Fitting a minibinder to a CheW-like domain

How can a small helical protein grip a surface that mixes greasy side chains, exposed backbone and a positive charge? It has to cover the nonpolar parts while giving buried polar groups something in exchange for the water they lose. The target here is a CheW-like domain-containing protein from Moraxellaceae, and the binder, 69 residues long, meets it with its second and third helices and the loop between them. Nothing here is measured: all structures and outcomes come from computation.

Target sequence: MAARGFIELLRLADYGRQRQQGGQENQNTRWSGIAFRFAGYQFVAPLGEVAEVMPVPGSTTIPSAKSWMRGLANVRGRLLPLTDLALFLDLPETEVTRLSKVMIVDQPTNYGGVIVDQVMGIHHFNKQSYFSSNAQLPDALAQYTSGYFERHGQQWHVFLFSKLIQDQAYLNASA

Starting binder: MVEELRELIREVEDDPYIEPRNKRNLLRHLRLVLEAIIRGEATEEDLRRPQKFVQEIKDEALRKYRAAQ

Here is the predicted structure of the unmutated complex.
Amino acid sequence: MAARGFIELLRLADYGRQRQQGGQENQNTRWSGIAFRFAGYQFVAPLGEVAEVMPVPGSTTIPSAKSWMRGLANVRGRLLPLTDLALFLDLPETEVTRLSKVMIVDQPTNYGGVIVDQVMGIHHFNKQSYFSSNAQLPDALAQYTSGYFERHGQQWHVFLFSKLIQDQAYLNASA
Amino acid sequence: MVEELRELIREVEDDPYIEPRNKRNLLRHLRLVLEAIIRGEATEEDLRRPQKFVQEIKDEALRKYRAAQ
């Protein structure tokens, strides 16, 4: 499952290079991902990157100033660590609301949940609208993205949860 | 409080029914709570909550084991 999302991202990057080099593709191809909002920005995650989306569950918390490890939740018998993405990235704190969701990443080496502000479901994009550079994000967010789609005057940044969970969230849990 | 949480960690380590992935995540969580207690950053309620959570997980794991027999 996760490998499929990575392969699709590589194909998207290759398509962007061909277009930038003036090459032409006769195929109008569609790319699909899970659309979500976070910190005032719009993102889309490759389908293979997210195993499940659910409402924010109840959790047992950690009594510590390192509060981006929000806690541990029992989700149908699996214990899910929850990360507050805003606090992890040292961004302005956002409140968990009725619209908030947990995006569950389930990989062989890592299982975790990331709280985001809203999930809008699966969105479809034209690969011709993909641009491989990210200029309109804070560095804290841009490090986990790979280009964006432009649609109806809005940018949808491609977010890679696999990069996030391999980075600071799980290495700093013991700090 | 420190000794009580150390006992709780041993209780989880020794439990034969908690699924290994869950045990790993639960132990990681408890060790973070222990660090907070050692730093003087925790209250009695912060000990009670993990105690209750562990008991619920142990009971659930045993029920699943028995249902699969």

Each candidate makes one replacement in the best design so far, which at first is the starting binder.

Problem: Suppose we swap in Arg49→Asn on the binder's third helix. Would that be an upgrade for binding?

Solution: No, a large predicted downgrade. Arg49 hydrogen-bonds to the target's Thr61, while the variant has no reliably placed complex. Asparagine may be too short to reach, though that one bond need not explain the whole loss.

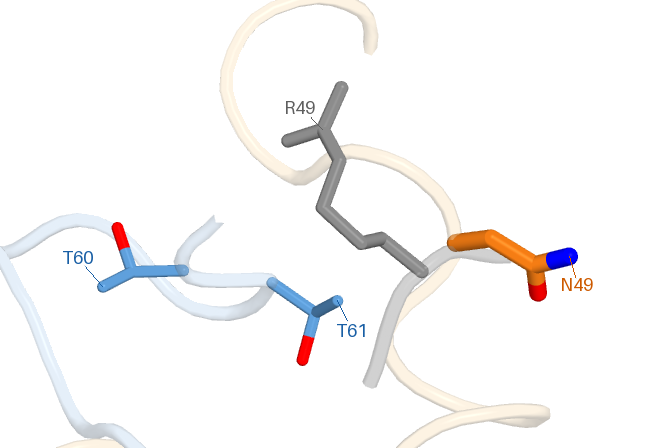
Arg49→Asn near target Thr60 and Thr61, with the old side chain gray, the new one orange and target residues blue. Dashes in these pictures mark polar contacts in a single prediction; a bond that most other predictions lack is treated as absent in the text.

Problem: Does Leu32→Ile, in the second helix, gain or lose affinity?

Solution: It loses a great deal of predicted affinity. Leucine rests against target Ile62 and Ala173; isoleucine keeps Ile62 but trades Ala173 for Ser174. Binder Ala42 leaves target Pro63, while binder Arg28 gains a hydrogen bond to the target's Leu171 backbone. Branching closer to the main chain may shift how the helix sits.

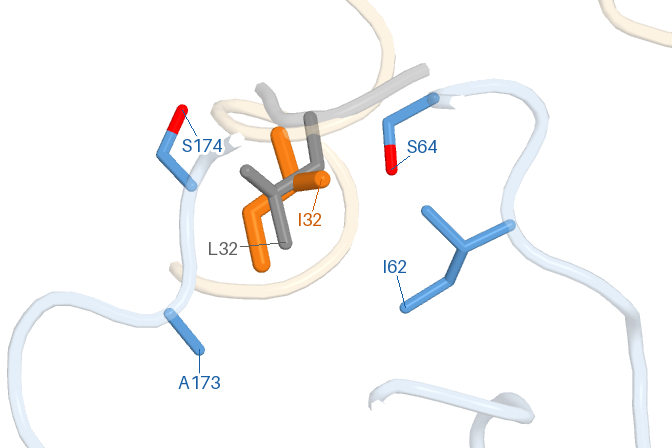
Leu32→Ile with target Ile62, Ser64, Ala173 and Ser174.

Problem: Would Phe53→Glu, in the third helix, bind better or worse?

Solution: Far worse, by prediction. The phenylalanine ring covers target Thr60 and Leu72, and with glutamate the complex becomes uncertain. Burying a charge against this largely nonpolar patch is probably costly.

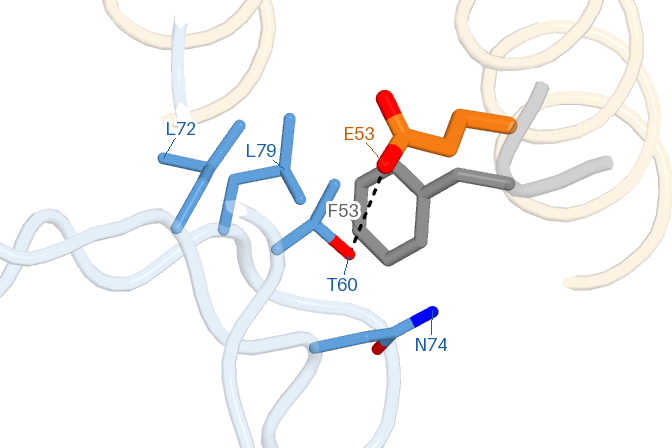
Phe53→Glu with target Thr60, Leu72, Asn74 and Leu79.

Problem: Suppose we put Leu26→Asp into the second helix. Is that an upgrade?

Solution: No, a steep computed downgrade. Leu26 nestles against target Leu72 and Leu79, whereas the aspartate variant finds no convincing placement. A short, charged side chain likely gives up that greasy contact and pays to shed its water.

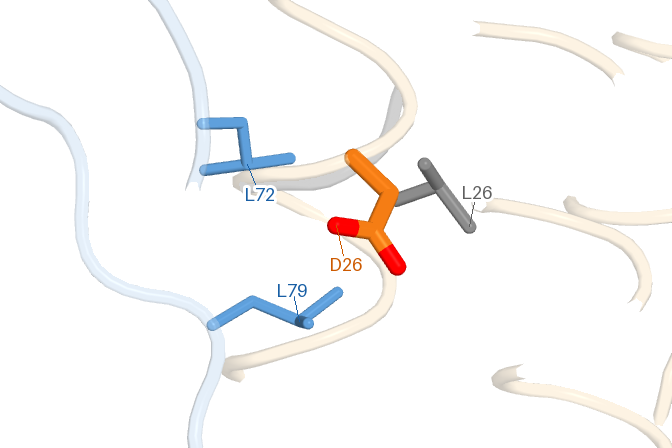
Leu26→Asp laid onto the earlier design's pose, with target Leu72 and Leu79.

Problem: Does Phe53→Arg gain or lose affinity?

Solution: It loses heavily in the prediction. The ring's contact with target Thr60 and Leu72 again gives way to an uncertain complex. Since both charges fare badly, the patch seems to want a nonpolar partner.

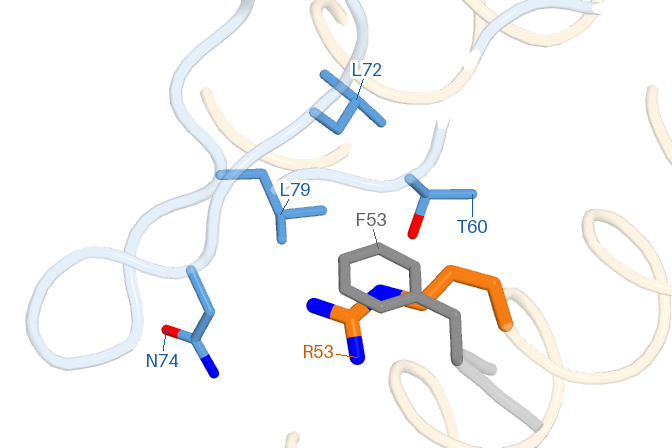
Phe53→Arg with target Thr60, Leu72, Asn74 and Leu79.

Problem: Would Glu41→His, in the binder's loop, bind better or worse?

Solution: Neither; predicted binding is about the same. Glutamate only grazes target Pro63 and Ser64, and histidine grazes Pro63. Binder Ala42 slips off Pro63 at little apparent cost. We keep the starting design.

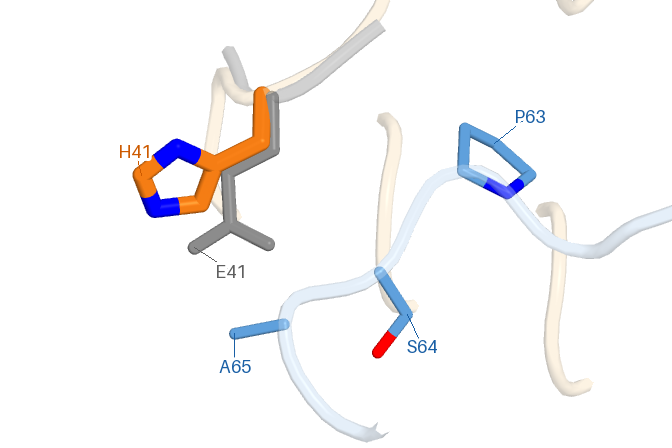
Glu41→His with target Pro63, Ser64 and Ala65.

Problem: Suppose we try Arg21→Gln in the second helix. Would binding improve?

Solution: Yes, a large predicted upgrade. Arg21 sits close to the target's Arg78, pairing two positive charges. Neutral glutamine hydrogen-bonds to Arg78 instead, so the gain plausibly comes from turning repulsion into attraction. This becomes the best design so far, and Gln21 is carried forward.

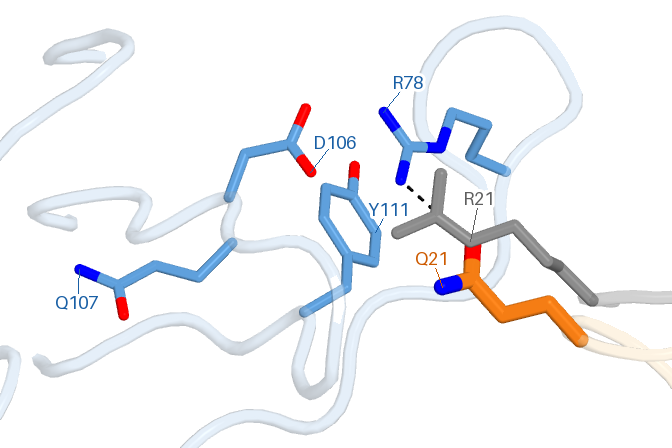
Arg21→Gln with target Arg78, Asp106, Gln107 and Tyr111.

Problem: Does Phe53→Tyr gain or lose affinity against this new reference?

Solution: It loses much of its modelled affinity. Phe53 now touches target Thr60, Leu72, Asn74 and Leu79, yet adding just a hydroxyl leaves no dependable pose. The site may be too tight or too dry for a polar tip, which fits the results with glutamate and arginine.

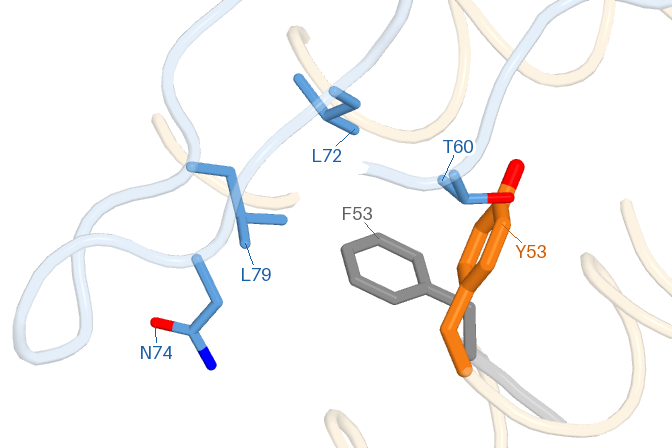
Phe53→Tyr laid onto the earlier design's pose, with target Thr60, Leu72, Asn74 and Leu79.

Problem: Would Ala42→Val, in the loop, bind better or worse?

Solution: Worse, as computed. Both side chains touch target Pro63, but with valine, binder Val33 and Ala36 lose that proline and Arg49 loses its bond to target Thr61. The extra bulk may prop the neighbouring helices away.

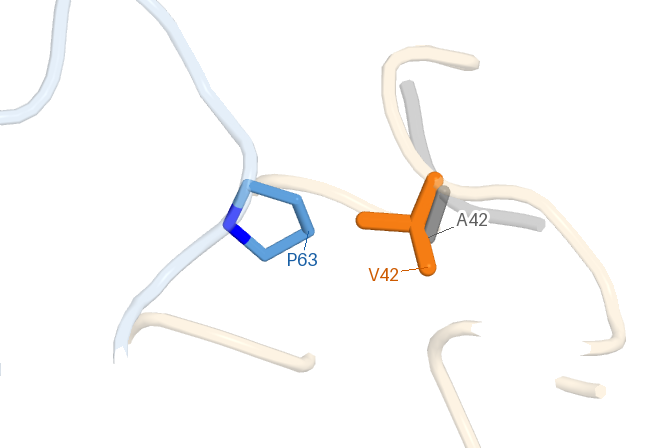
Ala42→Val with target Pro63.

Problem: Suppose we swap in Glu41→Val. Is that an upgrade?

Solution: No, a large predicted downgrade. In the best design so far, Glu41 hydrogen-bonds to target Ser64, which valine can only lean on. Binder His29 also loses target Gly71, and Arg49 loses Thr61. Histidine was tolerated before that Ser64 bond appeared, so the cost may reflect the lost bond or valine's branched shape in this loop.

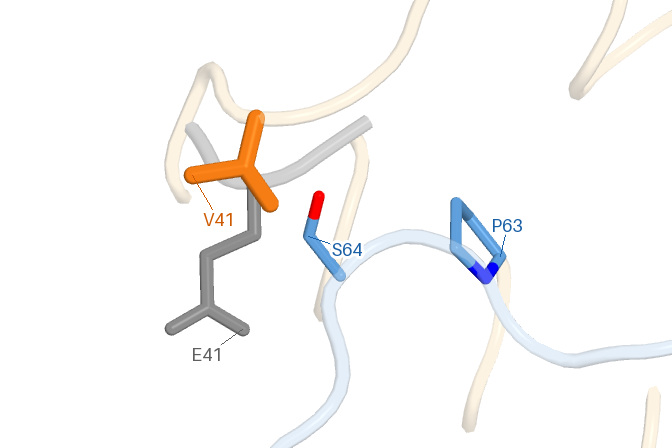
Glu41→Val with target Pro63 and Ser64.

Problem: Does His29→Phe, in the second helix, gain or lose affinity?

Solution: It gains predicted affinity. Histidine lies against target Thr60, Thr61, Ile62, Gly71 and Leu72. Phenylalanine keeps Thr60, Ile62 and Leu72 and reaches Met69, greasy surroundings that probably suit a nonpolar ring. Binder Asn25 gains a hydrogen bond to the target's Tyr111 backbone, and Arg28 settles against Tyr170.

The third helix gives up some contacts: Phe53 with target Leu79, Ile57 with Asn74, and Arg49 with Thr61, so that last bond looks dispensable here. Phe29 joins Gln21 in the best design so far.

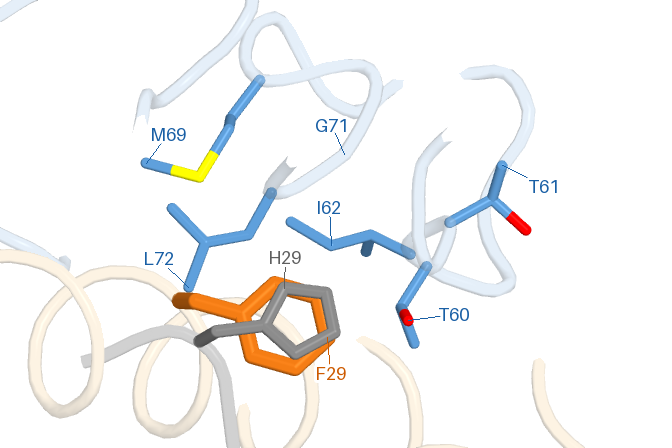
His29→Phe with target Thr60, Thr61, Ile62, Met69, Gly71 and Leu72.

Problem: Would Glu41→Arg bind better or worse?

Solution: Worse, in the prediction. The hydrogen bond to target Ser64 is lost, and arginine merely brushes Pro63 and Ser64. Binder Phe29 picks up target Thr61, but Arg28 comes off Tyr170. As with valine, losing the serine bond may contribute.

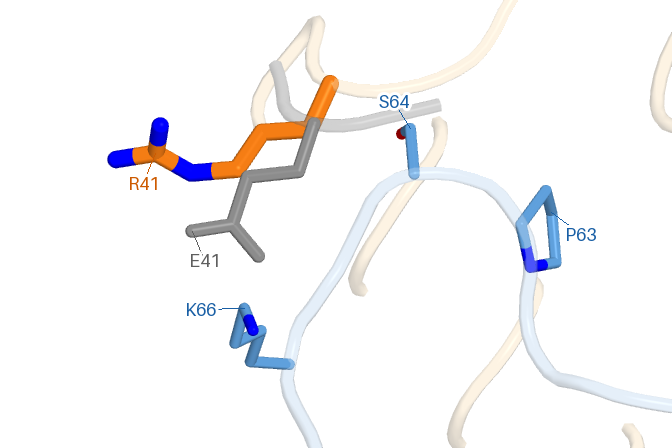
Glu41→Arg with target Pro63, Ser64 and Lys66.

Problem: Suppose we introduce Asn22→Phe in the second helix. Would that help binding?

Solution: No, it is a severe modelled downgrade. Asn22 hydrogen-bonds to the backbone of target Gly77 and Leu79 while tucked against Arg78 and Leu79. With phenylalanine, no trustworthy complex emerges. The ring cannot make those bonds and may not fit.

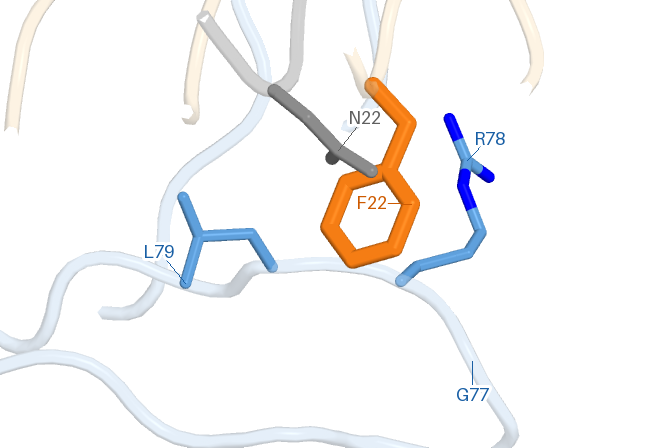
Asn22→Phe with target Gly77, Arg78 and Leu79.

Problem: Does Gln21→Phe gain or lose affinity?

Solution: It loses predicted affinity. Glutamine bonds to target Arg78 and touches Tyr111; phenylalanine touches both without the hydrogen bond. Binder Asn25 loses its Tyr111 bond, Arg28 leaves target Tyr170, and Phe29 trades Met69 for Thr61. Together with the arginine result, this suggests the position favors a neutral hydrogen-bond acceptor.

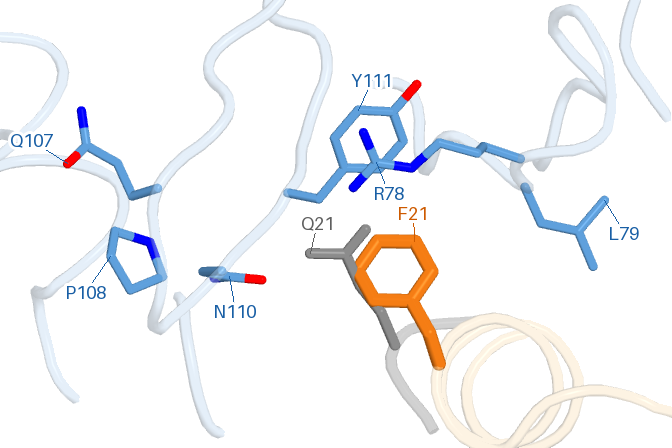
Gln21→Phe with target Arg78, Tyr111 and neighbouring residues.

Problem: Would Glu45→Ala, in the third helix, bind better or worse?

Solution: Neither; the computed binding is about level. Neither side chain makes lasting contact with the target. Binder Arg28 loses target Tyr170 and Phe29 loses Met69, without evident penalty. Glu45 stays.

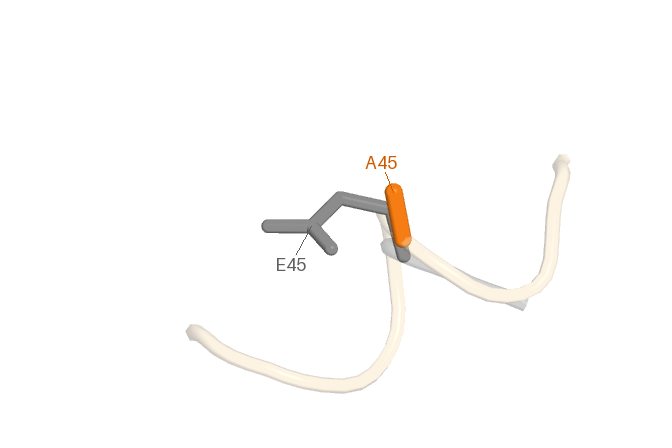
Glu45→Ala, with no target residue close enough to draw.

Problem: Suppose we swap in Lys58→Arg, farther along that helix. Is that an upgrade?

Solution: No, more of a wash in the prediction. The charge is conserved, and neither residue steadily engages the target. The same Tyr170 and Met69 contacts drop out, suggesting that they matter little alone. Lys58 stays.

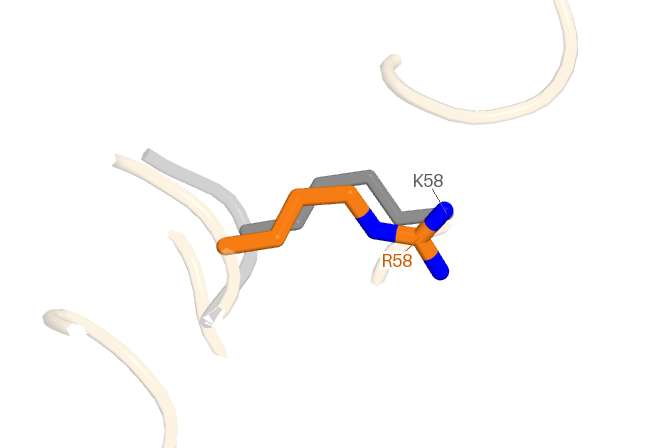
Lys58→Arg, with no target residue close enough to draw.

Problem: Does Asn22→Asp gain or lose affinity?

Solution: It loses sharply in predicted affinity. Asparagine's bonds to the backbone of target Gly77 and Leu79 give way to an unresolved complex. Aspartate is nearly the same size but, like phenylalanine, has no side-chain hydrogen to donate, which points to the amide as the feature that counts.

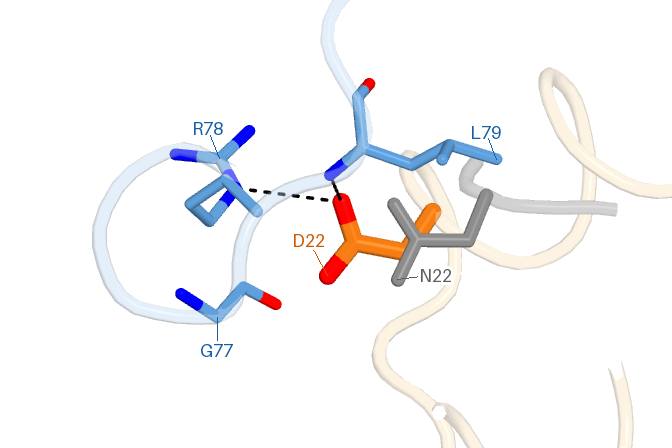
Asn22→Asp with target Gly77, Arg78 and Leu79.

Problem: Would Asn25→Asp, a turn along the second helix, bind better or worse?

Solution: Worse, as modelled. Both residues touch target Pro81, but aspartate loses asparagine's bonds to the backbone of Leu79 and Tyr111. Binder Gln21 leaves Tyr111 and Arg28 lets go of Tyr170, though Phe29 gains Thr61 and Gly71. A missing hydrogen-bond donor is again a likely cause.

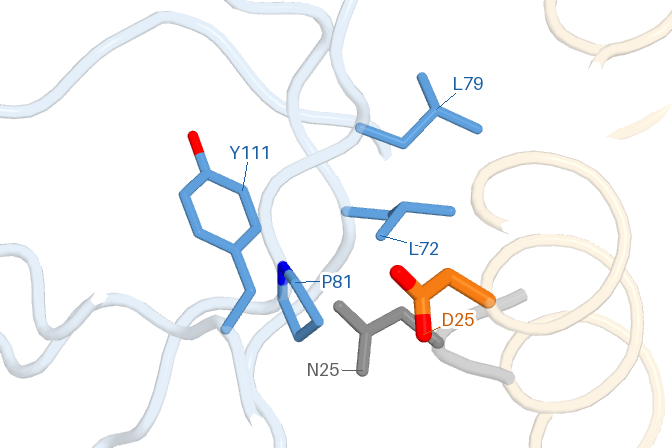
Asn25→Asp with target Leu72, Leu79, Pro81 and Tyr111.

The best design overall carries Arg21→Gln/His29→Phe. It is predicted to bind far better than the starting binder, with a confidently modelled interface.

Final binder: MVEELRELIREVEDDPYIEPQNKRNLLRFLRLVLEAIIRGEATEEDLRRPQKFVQEIKDEALRKYRAAQ

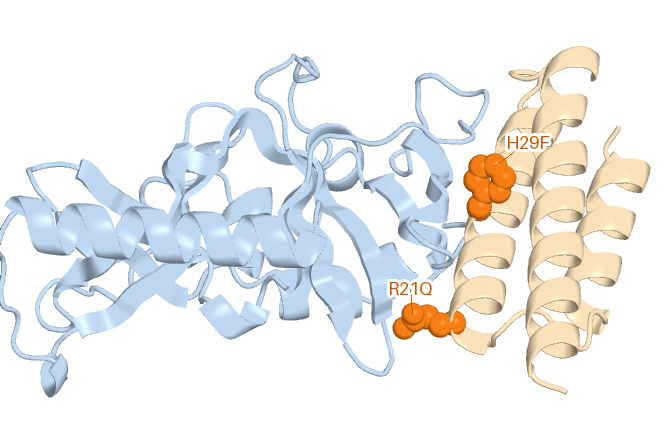
The whole final complex, with the target pale blue, the binder pale orange and the side chains that differ from the start as orange spheres.

What does this target want? The predictions favor a nonpolar centre. Binder Leu26, Phe29 and Phe53 surround target Leu72 and cover nearby Thr60, Ile62 and Leu79, while Leu32 meets Ile62, Trp68, Met69 and Ala173. Avoid aspartate at 26, charge or even a hydroxyl at 53, and isoleucine at 32.

Beside that centre, the predictions favor neutral amides: Gln21 for the target's Arg78, and Asn22 and Asn25 for its exposed backbone. Avoid a positive charge at 21, aromatic rings at 21 and 22, and aspartate at 22 and 25.

In the loop, they favor a small Ala42 against target Pro63, and Glu41 bonded to Ser64 over valine or arginine. Arg49 is best kept rather than shortened to asparagine, although the final contacts do not explain why. Positions 45 and 58 make no steady contact and tolerate the replacements tried.